# Mutating a nanobody against an M23 family metallopeptidase

The target is an M23 family metallopeptidase from Chryseolinea soli.

Target sequence: MFLPRFALVLFQEPFSFELNILNRSPYTYKGMMKQIFEVLLTIGIGLAFPQTALAQTCECPIKGGRFKDFNAQSSHHSPEYSAVINSRDTDSVRSILTGKVFRIFTYKYDSQISVLIKVNDTTVVAYRRLFKIFVKEGDILAIGDNFGLAGKNEKGEFEIEFSYHEKLKSINQESILKCEKR

Starting nanobody, numbered sequentially: QVQLQESGGGLVQAGGSLRLSCATSTHLNSDYAYAWFRQAPGKEREFVAVLQLDLNLTDYANSVKNRFTISRDNAKNTVYLQMNSLKPEDTAVYYCAATRYFFNLNRLSYYDNWGQGTQVTVSS

This is the structural model for those sequences.
């Protein structure tokens, strides 16, 4: 059930937000807005004190998802810094960054789907082990957009693989994702 | 599967330049990244450079960075390796290769589609 009442509120946000000037650094702007709210809930003492800039991270691609151990040599589809994210509660996979659906492919040996999102000229994120997708190449995703369903592992749990690439090189994804620890 | 044919190898003095060509059997497209590897006598084949066409991104081995440039000409269905400031340790057979992988493209095991190689010899 979606709630269309938020559409008008979003369009009334400040003009500086719509200029997308701060969108060039997706971790700084949105992370800071959410962290100000969370600081007010966490500290319980100081209300106007923003949470530190050290918390420049993205939400977990699966709400409430948990990191699992990753073997850097587990698969030629799994770069050595891919994150494996597991959930028993939901299969809904959401975009953690604004970007364009750049490439969609299915591996020959399994029917799993991979979706590559181009964030900018040098940054690509990949969501792998998807069961189903609701997007096509060329679609623009905003942060939080549900675009697919996770596949199941042998225990029937929902599971995806996520990787973050800068100039073709994978980087440590656990440092940028707010998923639960193992 | 794309067919690859290298050319442009030869003998050159240290400090000189060569341009290698890799002709492809089909037009250059987003299905492949194209790489150069090299194998010196008695050594394992090693990564040199890669061009990921779909992302329009490149990567280089540290030993050749700022001396070598990978490029393409879509009209000629050709990938190039421009090699400048050549050193005797650049002496090797140079291979063109193609992969459907997107990332971490320096890994030799990602490539199952190879040219026959072209010899580059750099004299002192």

All structures and outcomes here are computed predictions, not laboratory measurements.

## L57R, F103V and Y110L

The binder's Leu57, in CDR2, rests against target Thr122, Lys167 and Leu168. In CDR3, Phe103 meets target Leu116, Val124, His165 and Leu168, while Tyr110 has no steady partner.

The binder bearing these mutations is predicted to underperform the starting design, which remains the current lead. No reliable pose emerges. Added charge and a smaller side chain may suit this largely hydrophobic patch poorly.

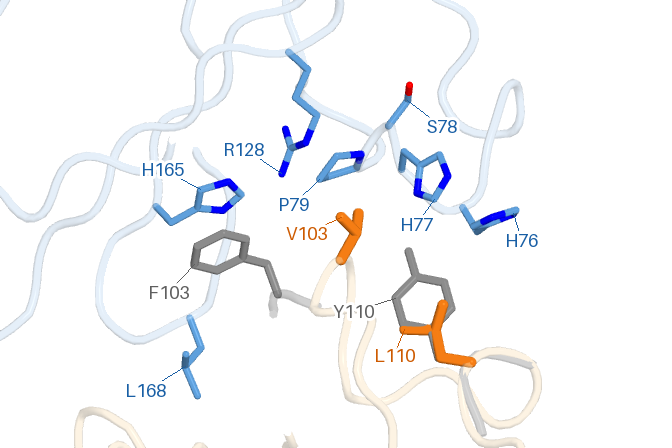
F103V and Y110L on the earlier pose, with old side chains gray, new ones orange, and target residues, including His165 and Leu168, blue. Here and below, any dashes link polar atoms that lie close in one sampled model; a bond that most other predictions lack is treated as absent in the text.

## S30I, Y101F and F103L

Alongside Phe103, this variant changes Ser30 in CDR1, which grazes target Arg103, and Tyr101 in CDR3, which brushes target His76 and His77.

Following these mutations, the target is expected to be bound worse than by the current lead. The binder cannot be placed confidently. Leucine is hydrophobic but may not replace phenylalanine's broad ring.

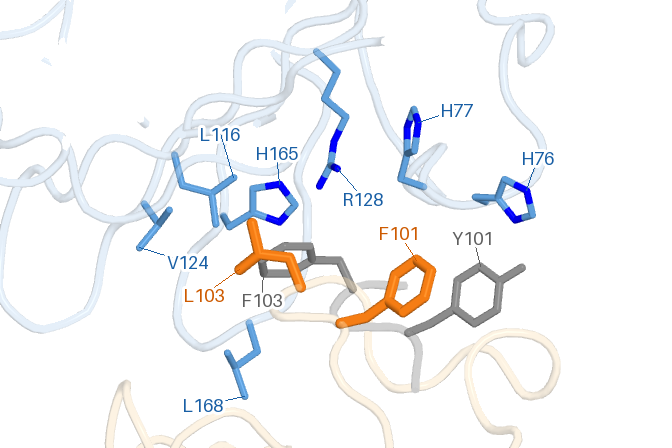
F103L and Y101F with target His76, His77, Leu116 and Val124.

## S30L, D54E and Y101R

The peripheral Ser30 and Tyr101 now change with CDR2's Asp54, which touches target Phe102 and forms a salt bridge with target Arg103.

Here the call is that predicted binding is sharply up, and all three mutations carry forward. Glu54 keeps the same partners, while Leu30 and Arg101 make no steady contact, so the contacts leave the gain unexplained.

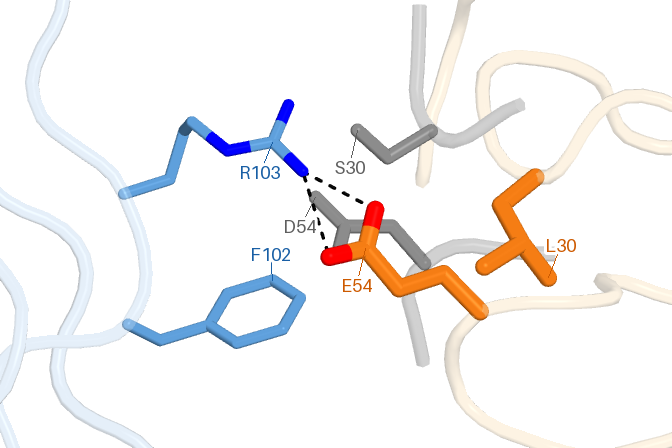
D54E and S30L with target Phe102 and Arg103.

## L57A, F102L and F103G

Binder Leu57 and Phe103 cover the patch around target Leu168, while the binder's Phe102, in CDR3, lies against target Phe102 and Phe105.

This variant is predicted to fall far short of the current lead. Its pose is uncertain, plausibly because shrinking all three side chains removes too much nonpolar surface.

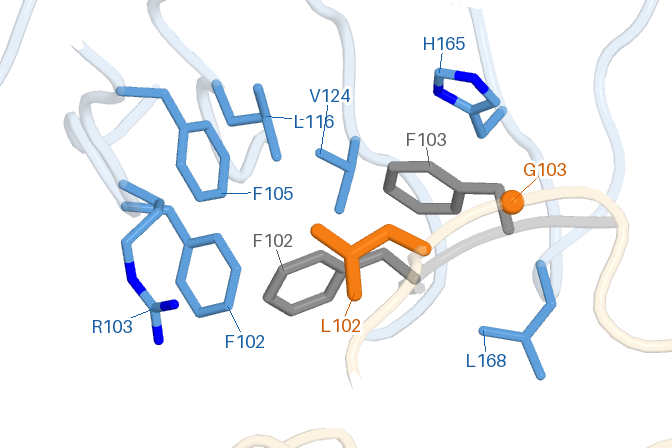
F102L and F103G on the earlier pose, with target Phe102, Phe105 and Leu168.

## F103Y and N104L

Binder Phe103 occupies the hydrophobic patch, and neighboring Asn104 hydrogen-bonds to target Ser170 and, backbone to backbone, to target Leu168.

After these mutations, the target is expected to be bound far worse. The pose shifts: Tyr103 meets target Glu80, Tyr81 and Ser170, Leu104 merely rests on Ser170, and binder Glu54 loses its salt bridge to target Arg103. Losing the hydrogen bonds at 104 may contribute.

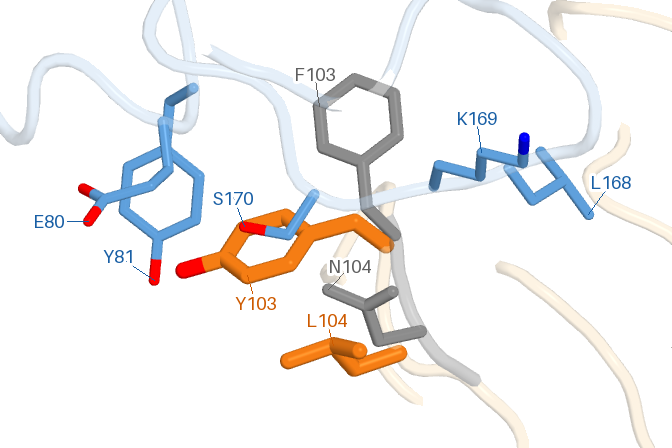
F103Y and N104L with target Glu80, Tyr81 and Ser170, the old binder overlaid on the new pose.

## E54I, F103T and R107S

Besides Phe103, this variant replaces two salt-bridging residues: Glu54, paired with target Arg103, and CDR3's Arg107, paired with target Glu80.

The call is that modelled binding is steeply down. No dependable pose appears, perhaps because both charge pairs vanish along with the aromatic ring.

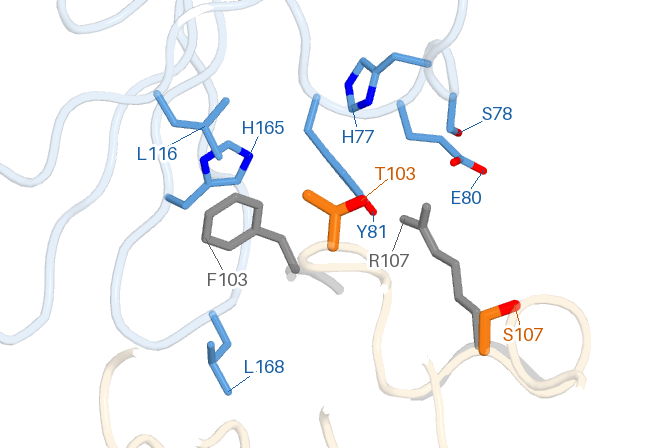
F103T and R107S on the earlier pose, with target Glu80, Leu116 and His165.

## F102K

This single mutation puts lysine in place of the binder ring that touches target Phe102 and Phe105.

The binder bearing F102K is predicted to outperform the current lead, and replaces it. The pose shifts, bringing Lys102 against target Tyr81. Binder Leu53 and Glu54 gain backbone hydrogen bonds with target Arg103, and Glu54's salt bridge moves to target Arg128. Lysine may favor this arrangement, though a similar shift accompanies F103Y with N104L, so movement alone cannot explain the gain.

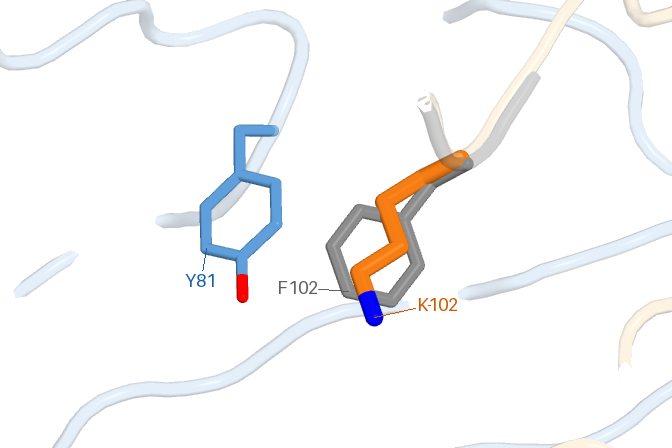
F102K with target Tyr81, the old binder overlaid on the new pose.

## E54D, L57E and D59Y

Binder Glu54 now reaches target Phe105, Leu116 and Arg128. Leu57 sits against target Thr122, Val124, His165 and Leu168, while Asp59, also in CDR2, skims Leu168.

With these mutations, the target is expected to be bound far more weakly. The pose is unresolved. Aspartate may be too short at 54, and glutamate at 57 would bring charge into largely nonpolar surroundings.

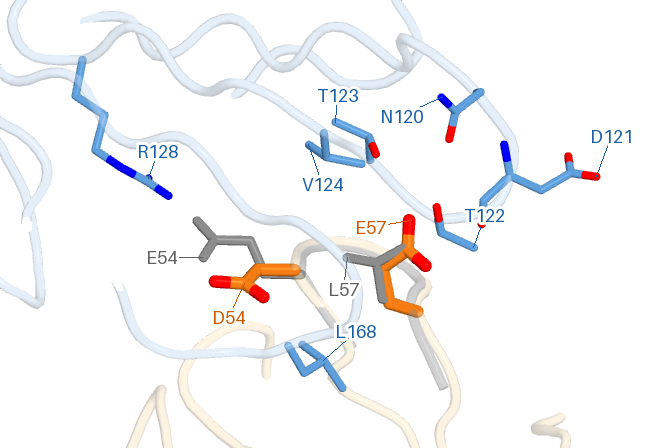
E54D and L57E on the earlier pose, with target Val124, Arg128 and Leu168.

## L57D and F103V

Leu57 changes again, together with Phe103, which now lies against target Glu80, Tyr81, Lys169 and Ser170.

The call here is a large drop in predicted binding. There is no trustworthy pose, but burying a carboxylate and losing the ring are both plausible costs.

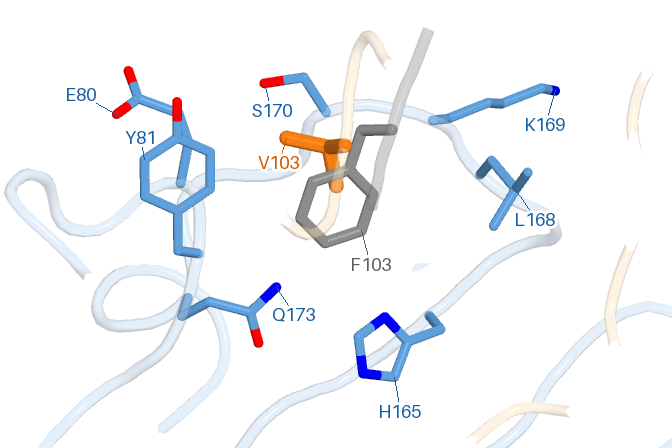
F103V with target Glu80, Tyr81, Lys169 and Ser170.

## N56D and N104D

In CDR2, Asn56 only grazes target Phe102 and Arg103. Binder Asn104 shares a backbone hydrogen bond with target Leu168.

This variant is predicted to outperform the current lead, and both mutations are kept. Asp56 settles against target Phe102 and makes a backbone hydrogen bond with target Lys118. Asp104 retains its bond and adds hydrogen bonds to target Ser170. Nearby target lysines may welcome the negative charges, though neither mutation can be credited separately.

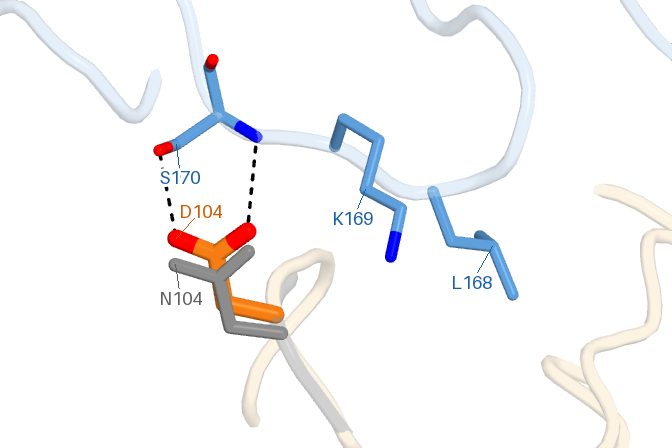
N104D with target Leu168, Lys169 and Ser170.

## E54M and D56Q

Two binder acids become neutral: Glu54, paired with target Arg128, and Asp56, beside target Phe102 and Lys118.

Following this change, the target is expected to be bound much worse. Gln56 preserves its predecessor's contacts, whereas Met54 loses target Leu116 and the salt bridge, making it the likelier cause. Binder Leu53 and Lys102 also lose contacts.

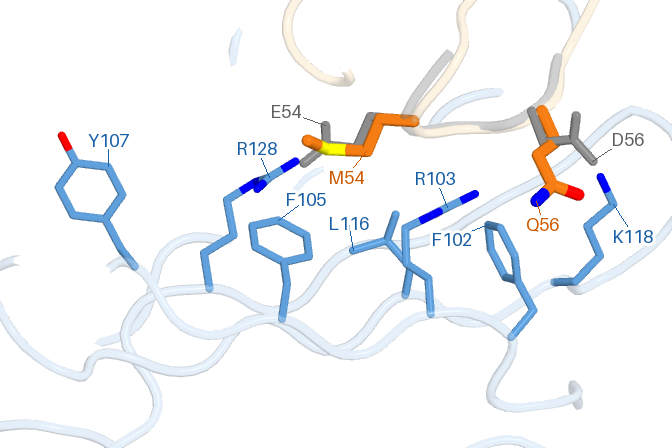
E54M and D56Q with target Phe102, Leu116, Lys118 and Arg128.

## K102V and D104A

Binder Lys102 touches target Tyr81, close to the like-charged target Arg128. Asp104 hydrogen-bonds to target Leu168 and Ser170.

The call is that computed binding is far down. Val102 only brushes target His165 and Leu168, and Ala104 keeps just the backbone bond to Leu168. Losing Tyr81 and Ser170 as partners probably outweighs any relief from repulsion.

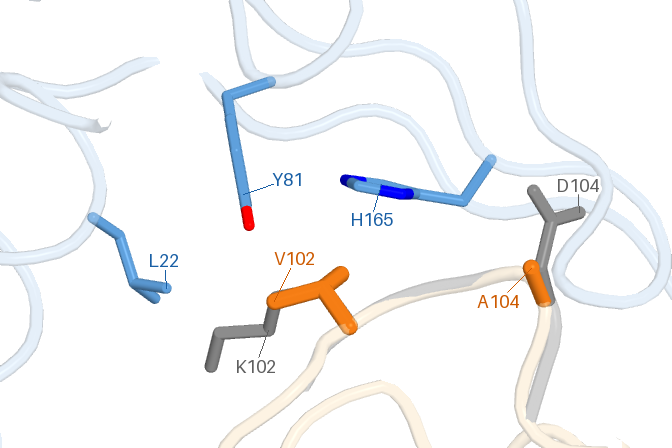
K102V and D104A with target Tyr81 and His165, the old binder overlaid on the new pose.

## L57S and F103I

Binder Leu57 covers the patch around target Val124, while Phe103 spans target Glu80, Tyr81 and Leu168 through Ser170.

The binder bearing both mutations is predicted to underperform the current lead by a wide margin. In a shifted pose, Ser57 touches target Lys167 and Leu168, and Ile103 retains only Glu80 and Tyr81. Binder Leu53, Asp56 and Asp104 lose backbone hydrogen bonds, suggesting that the larger side chains keep the loops aligned.

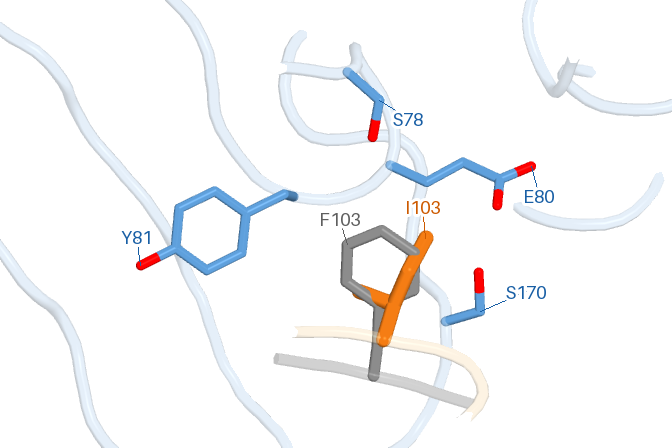
F103I with target Glu80 and Tyr81, the old binder overlaid on the new pose.

## L55H and D59N

In CDR2, Leu55 leans on target His165, and Asp59 scarcely reaches target Leu168.

After these mutations, the target is expected to be bound far less well. His55 touches target Val124 and hydrogen-bonds to His165, while Asn59 stays marginal. However, binder Glu54 loses target Leu116, and Phe103 trades target Glu80 for His165. The polar ring may disturb its neighbors' fit.

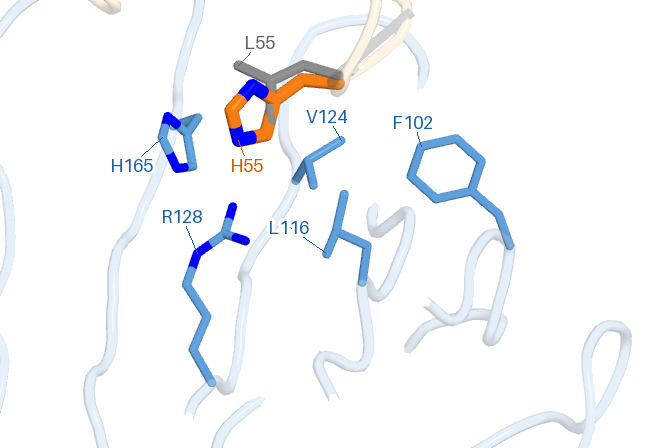
L55H with target Val124 and His165, the old binder overlaid on the new pose.

## L55N and K102F

Binder Leu55, against target His165, becomes polar, and Lys102, against target Tyr81, reverts to phenylalanine.

Here the call is that predicted binding is sharply down. No convincing pose forms. Position 55 may need a nonpolar side chain, and the reversion probably undoes lysine's benefit.

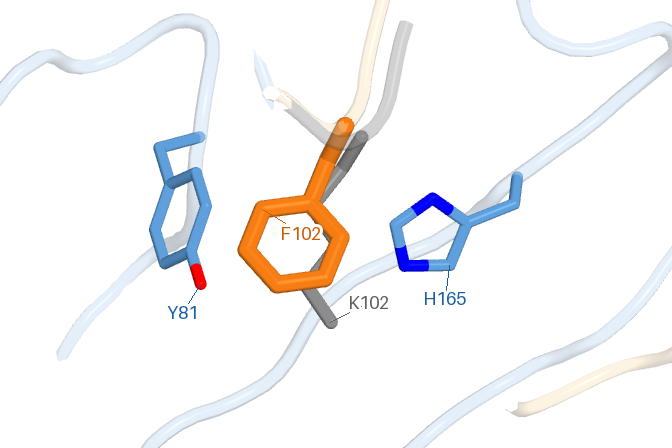
K102F on the earlier pose, with target Tyr81 and His165.

## What the predictions favor

The best design carries S30L, D54E, N56D, Y101R, F102K and N104D. Its interface is confidently modelled, and its predicted binding far exceeds the starting design's.

Final sequence: QVQLQESGGGLVQAGGSLRLSCATSTHLNLDYAYAWFRQAPGKEREFVAVLQLELDLTDYANSVKNRFTISRDNAKNTVYLQMNSLKPEDTAVYYCAATRRKFDLNRLSYYDNWGQGTQVTVSS

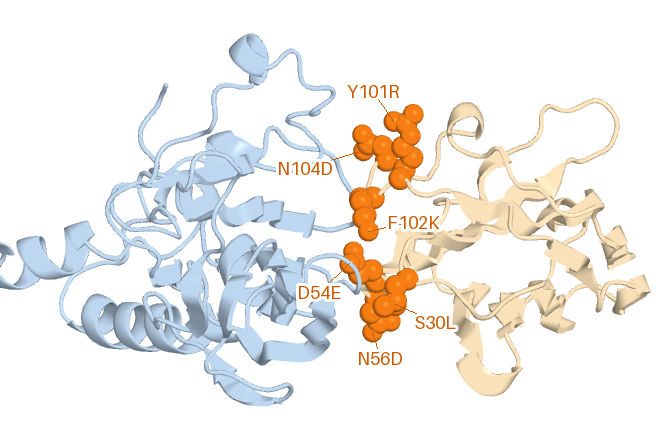
The final complex, with the target pale blue, the binder pale orange and mutated side chains as orange spheres.

In CDR2, the predictions favor alternating acidic and hydrophobic side chains: Glu54 reaching target Arg128, Leu55 on target His165, Asp56 beside target Lys118, and Leu57 over target Val124 and Leu168. In CDR3, they favor Lys102 against target Tyr81, Phe103 between the target's Tyr81 and Ser170 loops, and Asp104 hydrogen-bonded to Ser170. Backbone hydrogen bonds with target Arg103 and Leu168 appear to brace both binder loops.

The predictions disfavor removing those acids, putting polar residues at binder positions 55 or 57, placing valine or phenylalanine at 102, and replacing Phe103. Only F102K is tested alone, so the other preferences are inferred from combined mutations.